The starting design was a 67-residue minibinder that laid its first strand along an exposed strand of its target, a NUDIX hydrolase from Bacillaceae. Every structure and binding outcome described here was computed, and none was measured.

Target sequence: MYLYGPLAGSFTVMEKESKFLLCYNTYRKQWELPAGKREENETPRECAVRELYEETGQRPAELDFLGLMKLEKSDGEIKYNPVYYGQLAKLLPFSENEETDQIMLWDLSADIGTMDKIDRKLLQVVAGNL

Starting design: GYDILYIALKIGDKKWILARIRLDDDDDDSDEEEFEISSPITKSEEDLLKLPKKFREEIKKKIKLEE

Computed backbone of the complex, before any changes:
Amino acid sequence: MYLYGPLAGSFTVMEKESKFLLCYNTYRKQWELPAGKREENETPRECAVRELYEETGQRPAELDFLGLMKLEKSDGEIKYNPVYYGQLAKLLPFSENEETDQIMLWDLSADIGTMDKIDRKLLQVVAGNL
Amino acid sequence: GYDILYIALKIGDKKWILARIRLDDDDDDSDEEEFEISSPITKSEEDLLKLPKKFREEIKKKIKLEE
């Protein structure tokens, strides 16, 4: 049961051996965390699982609720994005798709070019506190 | 775009990190306004007063949604 609108789509932070899963968005031309909008009748957890699989091909045994982002515009508009966390024992094969043409495991230090600013800040906070 | 990002992370059974990040600066040093708390549910009132009141109440309600 969701007590707040506007609850938006879910984000997933996947970790393998102290590196974090990113996907490259072909339209925005940048690295991003796996994320997407909820579909009809979908819970935030189901959204996280589905988007993670669609964008990266990964199906971890469990995704745990990690927290919540709140984003605020200068005009007062607000949205909330639930955040889930999981660990990968093995990186499953990836096939490019319409939205994503690459995935990687990033150590937060290598130069990877352009990454979504919000996603980078979220990942920095998560990595610094797990 | 968005100006402010708040991040609330569950880091233990009753422990939470709350971070507040201004996005309207391109300066990489602008994100030092991060906050760390031991669970808002079990923290003293003094610790809760360090956070924006409305955001703390929203975090508490979101915790119940996932419990």

The binder's Ile4, Tyr6, Ala8 and Lys10 formed backbone hydrogen bonds with the target's Glu72, Lys70, Leu68 and Leu66, respectively. Between them, Leu5, Ile7 and Leu9 met a hydrophobic surface that included the target's Met69, Leu122 and Val125. A binder loop reached the target's Lys117, and the binder's helix lay by the target's Tyr80. This design was the first baseline.

Leucine in place of the binder's Tyr6 ranked far lower, and the variant had no reliable pose. The tyrosine had both paired with the backbone of the target's Lys70 and rested against that residue. Leucine can make the same backbone bonds, so the broad aromatic ring was probably what was missed.

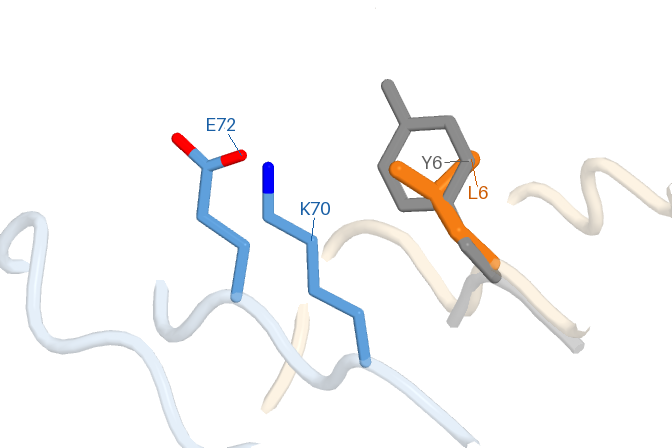
Leucine in place of Tyr6 near the target's Lys70 and Glu72, with the old side chain gray, the new one orange and target residues blue. Each close-up shows one of several predicted models, with close polar atoms joined by dashes; the text goes by what most predictions agree on, which may be fewer bonds.

Valine in place of Ile17, arginine in place of Ile21 and glycine in place of Glu57 brought a large predicted loss and no dependable pose. The isoleucines had lain against the target's Asn129 and Lys121, while Glu57 had no lasting contact. Arginine might repel that lysine and glycine might loosen the binder's helix, but the effects could not be separated.

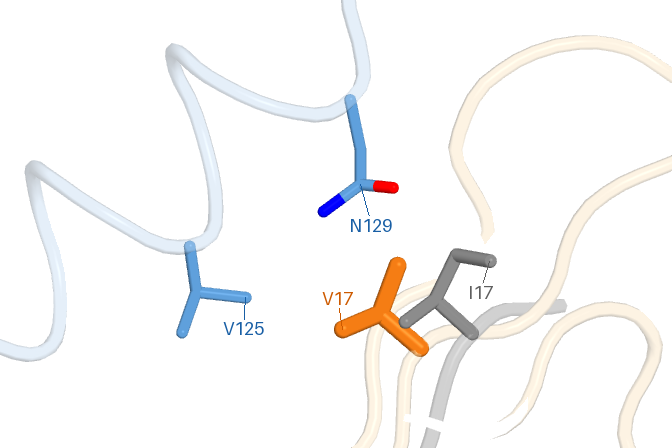
Valine in place of Ile17, beside the target's Val125 and Asn129.

Lysine in place of Leu5 was strongly disfavored by the calculation, which left the pose uncertain. The leucine had nestled against the target's Met69 and Leu71, a greasy spot where burying a charge would probably be costly.

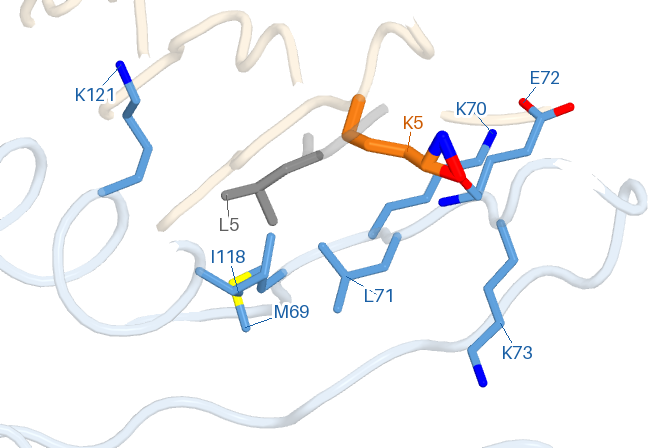
Lysine in place of Leu5, among target residues including Met69 and Leu71.

A variant with glutamate in place of Asp28, aspartate in place of Glu58 and tyrosine in place of Lys61 ranked about level with the baseline and was not kept. The shorter acid at 58 still touched the target's Tyr80 but lost the hydrogen bond to it and the salt bridge to the target's Lys70. Position 61 left the target's Tyr4, and position 28 remained uninvolved. The lost contacts thus appeared dispensable.

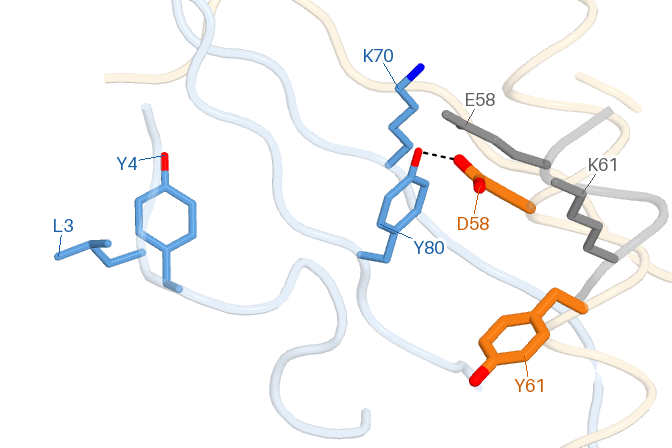
Aspartate in place of Glu58 and tyrosine in place of Lys61, with the target's Tyr4, Lys70 and Tyr80.

Lysine in place of Tyr2, glutamate in place of Asp29 and aspartate in place of Glu45 were together superior by the score and became the baseline. Tyr2 had covered the target's Leu71 through Lys73 and hydrogen-bonded to its Lys79, whereas the lysine only grazed the target's Glu72 and Ser74. The binder's Asp3 shifted onto the target's Lys73, and positions 29 and 45 held no contact before or after. These contacts did not explain the gain.

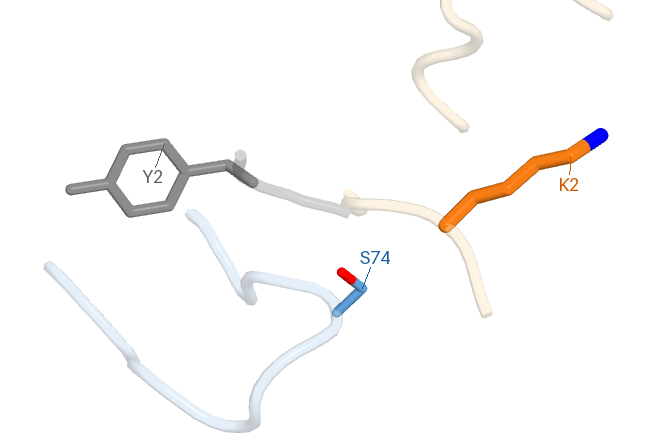
Lysine in place of Tyr2 near the target's Ser74, with the old binder overlaid on the new pose.

Leucine in place of Ile7, aspartate in place of Leu49 and isoleucine in place of Lys62 left the ranking essentially unchanged and were set aside. The new leucine kept the target's Leu122 and Val125 and added its Met69. Ile62 found the target's Leu7, Phe65 and Pro82, while position 49 stayed clear. Lost contacts, such as the binder's Ala19 with the target's Val125, may have offset these additions.

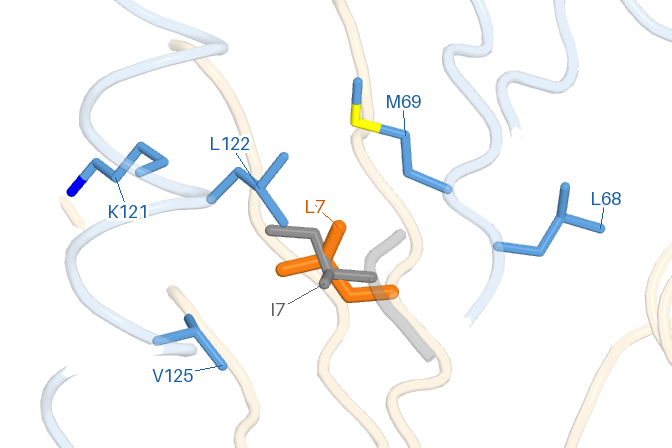
Leucine in place of Ile7, with the target's Met69, Leu122 and Val125.

Arginine in place of Lys2 made no real difference to the score, so lysine stayed. Both long, basic side chains merely brushed the target's Glu72 and Ser74.

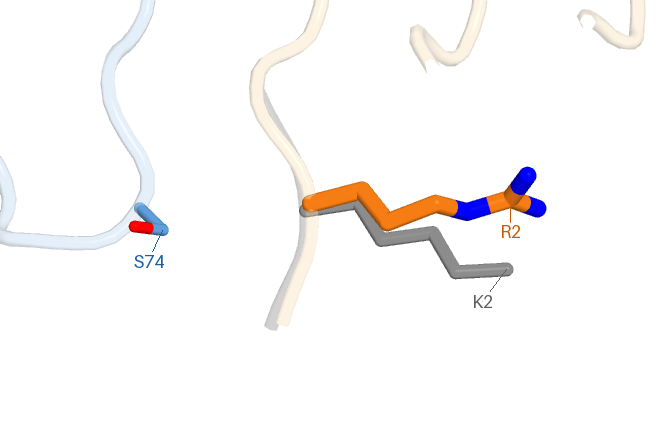
Arginine in place of Lys2, near the target's Ser74.

Leucine in place of Arg56 was also neutral in the calculation and was not retained. Unlike the arginine, it settled against the target's Lys70, and the binder's Pro52 reached the target's Pro6. Added contact alone did not ensure a predicted gain.

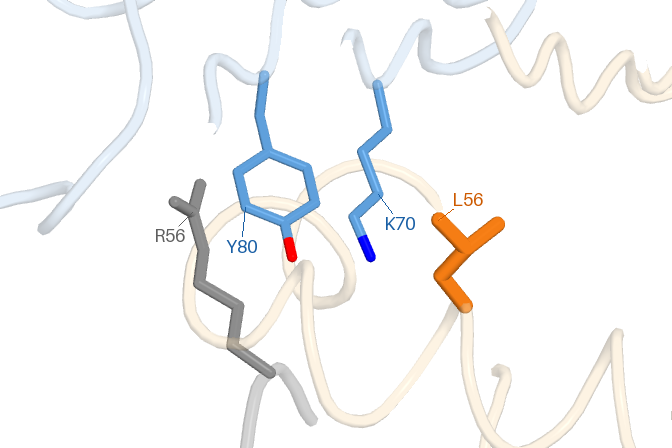
Leucine in place of Arg56 by the target's Lys70 and Tyr80, with the old binder overlaid on the new pose.

Phenylalanine in place of Ala8, leucine in place of Lys10 and glutamine in place of Asp24 were inferior by the score. Backbone pairing with the target's Leu68 and Leu66 survived, but the pose shifted and the binder's Leu5 left the target's Leu71. Position 24 also lost its backbone hydrogen bond to the target's Lys117. The bulky ring may have displaced the binder, though it was not tested alone.

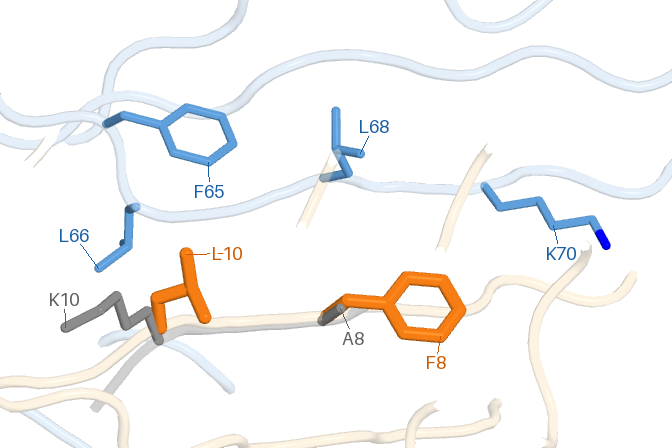
Phenylalanine in place of Ala8 and leucine in place of Lys10, with the target's Phe65, Leu66, Leu68 and Lys70.

Glutamate in place of Asp3, arginine in place of Leu9 and leucine in place of Asp27 ranked far lower, with no trustworthy pose. Asp3 had hydrogen-bonded to the backbone of the target's Ser74, and Asp27 had no stable partner. Leu9 had sat among the target's Leu66, Val125 and Val126, making a charge there the likeliest, though unproven, cause.

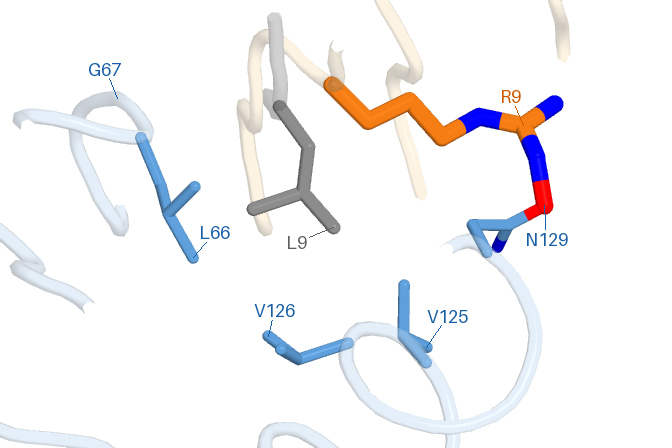
Arginine in place of Leu9, facing the target's Leu66, Val125 and Val126.

Tyrosine in place of Leu23 scored on a par with the baseline and was dropped. It lay more firmly on the target's Lys117 and Ile118 than leucine had, but the binder's Asp24 lost its backbone bond to that lysine. The loop seemed to have room for a ring without profiting from it.

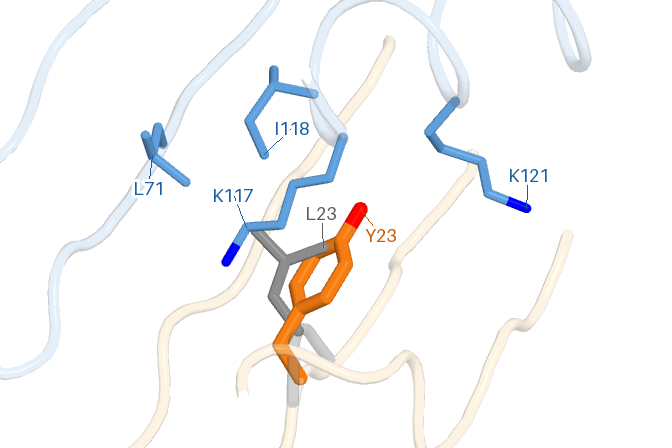
Tyrosine in place of Leu23, beside the target's Lys117 and Ile118.

With isoleucine in place of Glu32, the ranking again held steady and the baseline stood. The glutamate in the binder's third strand had no lasting contact, and isoleucine only skimmed the target's Lys121, Gln124 and Val125, probably burying little surface.

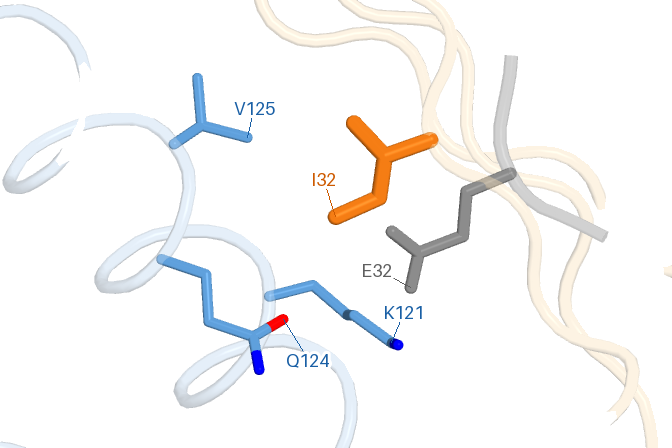
Isoleucine in place of Glu32, near the target's Lys121, Gln124 and Val125.

Aspartate in place of Ser30, methionine in place of Phe55 and asparagine in place of Arg56 gave a predicted gain and were carried forward. None of the old residues had engaged the target consistently. Now Met55 lay on the target's Leu68 and Lys70, and Asn56 hydrogen-bonded to its Lys70 and Tyr80, while Asp30 showed no steady contact. The binder's Asp45 also reached the target's Tyr4 and Pro44. A flexible hydrophobe beside a small polar residue may have seated the helix better, although no replacement could be credited individually.

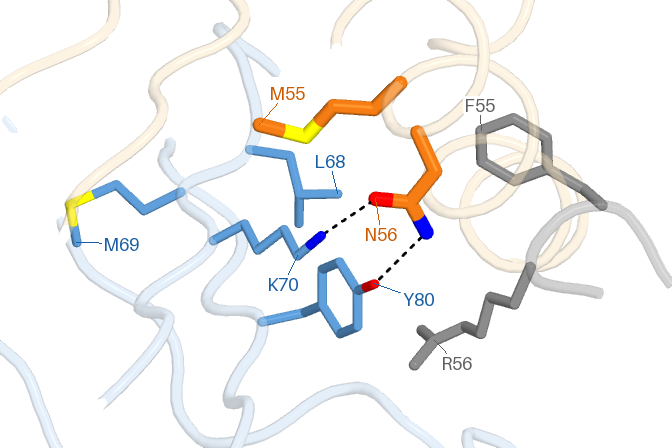
Asparagine in place of Arg56 and methionine in place of Phe55 by the target's Leu68, Lys70 and Tyr80, with the old binder overlaid on the new pose.

Alanine in place of Pro52 was favored by the calculation and joined the baseline. Proline had touched the target's Leu68 and Tyr80, and alanine kept only Tyr80. However, the binder's Asp45 gained contact with the target's Leu7 and a salt bridge to its Arg38. Proline lacks the backbone NH used in helical hydrogen bonding, so its removal may have let the helix settle more comfortably.

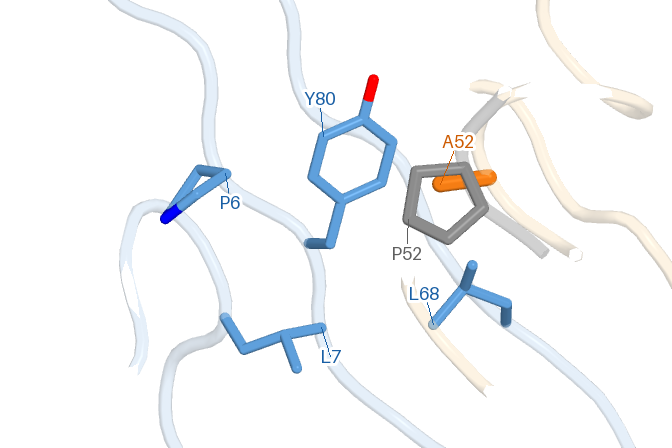
Alanine in place of Pro52, with the target's Pro6, Leu7, Leu68 and Tyr80.

Aspartate in place of Leu49, this time alone, produced a large predicted loss. The leucine had only grazed the target's Leu7. Aspartate met the target's Tyr4, which the binder's Asp45 let go, and hydrogen bonds to the target's Lys117 and Asn129 disappeared. The same replacement had been tolerated in an earlier combination, so its cost may have depended on how the helix now sat.

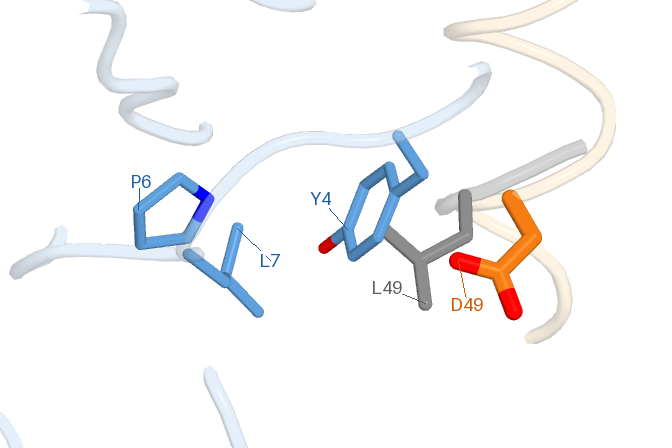
Aspartate in place of Leu49, near the target's Tyr4, Pro6 and Leu7.

Aspartate in place of both Glu32 and Leu49, with methionine in place of Leu51, ranked lower. Position 32 traded a hydrogen bond with the target's Asn129 for a salt bridge to its Lys121, and Asp49 bonded to the backbone of the target's Leu3. Met51 kept the target's Phe65 and Leu68 and added Gly67, but the binder's Asp45 left the target's Tyr4 and Leu7. The loss was milder than with Asp49 alone, so the effects did not simply add.

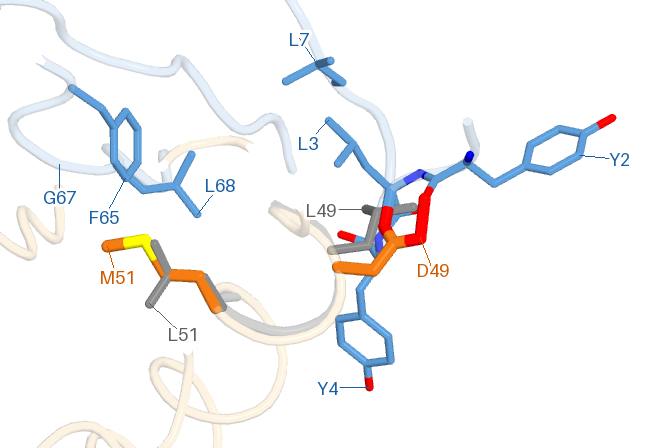
Methionine in place of Leu51 and aspartate in place of Leu49, with target residues including Leu3, Tyr4, Phe65 and Leu68.

Tryptophan in place of both Leu9 and Asn56, with tyrosine in place of Leu23, was far inferior by the score and yielded no credible pose. Tyr23 had earlier been neutral, which pointed toward the tryptophans. One may have overfilled the space by the target's Leu66, Val125 and Val126, while the other removed the asparagine that bonded to the target's Lys70 and Tyr80.

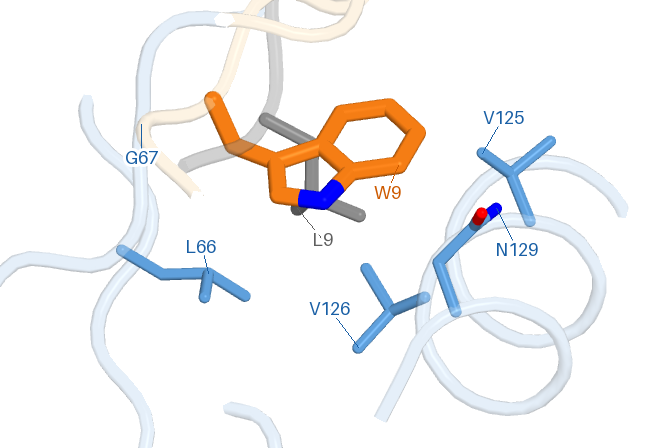
Tryptophan in place of Leu9, against the target's Leu66, Val125 and Val126.

Asparagine in place of Ser44 was disfavored. The serine had no persistent contact, and asparagine scarcely reached the target's Arg45. Next door, the binder's Asp45 lost the target's Tyr4, Leu7 and Arg38. Serine often caps the start of a helix and may have helped position that neighbor.

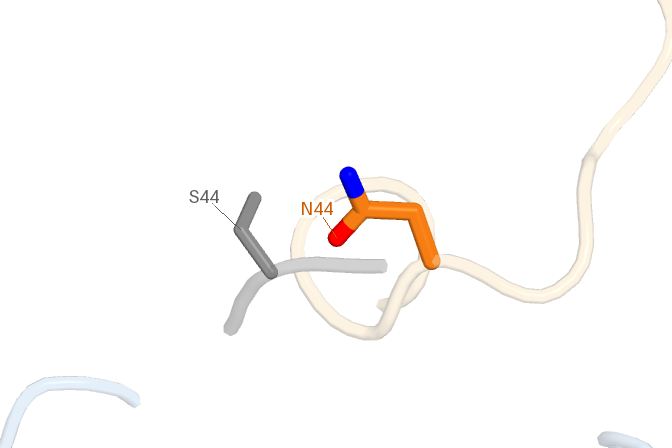
Asparagine in place of Ser44, with the old binder overlaid on the new pose and no target residue close enough to draw.

Aspartate in place of Glu32, on its own, ranked far lower. The shorter acid again swapped the target's Asn129 for Lys121. The binder's Asp30 lost its salt bridge to that lysine, and Leu23 lost its backbone bond to the target's Lys117. Since isoleucine had been neutral here on an earlier baseline, the harm may have come from a misplaced charge more than from losing glutamate.

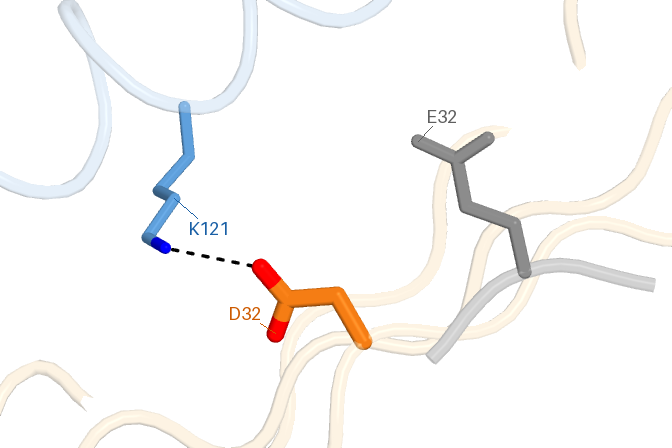
Aspartate in place of Glu32 by the target's Lys121, with the old binder overlaid on the new pose.

The best design overall carried Lys2, Glu29, Asp30, Asp45, Ala52, Met55 and Asn56. It ranked far higher than the start and had a confidently predicted interface.

Final design: GKDILYIALKIGDKKWILARIRLDDDDDEDDEEEFEISSPITKSDEDLLKLAKKMNEEIKKKIKLEE

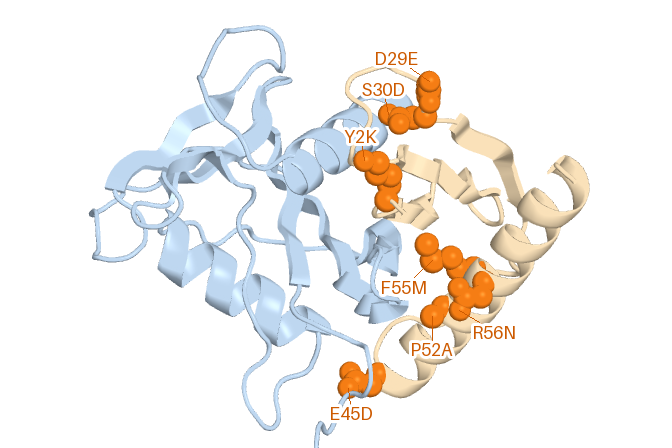
The whole final complex, with the target pale blue, the binder pale orange and side chains that differ from the start as orange spheres.

For this target, the predictions favor a binder strand paired with the target's Leu66 through Glu72, carrying tyrosine at 6 and medium-sized aliphatic side chains at 5, 7 and 9. On the binder's helix, they favor alanine over proline at 52, in a design where leucines at 48 and 51 cover the target's Phe65, methionine at 55 lies on its Leu68, and asparagine at 56 bonds to its Lys70 and Tyr80. Around the rim, the preferred design sets acids at 26, 30 and 45 against the target's Lys117, Lys121 and Arg38, respectively, and keeps serine at 44. The predictions argue against lysine at 5, leucine at 6 and, with the helix seated this way, aspartate at 32 or 49. Charge or great bulk at 9 also looks unfavorable, though both were tried only alongside other replacements.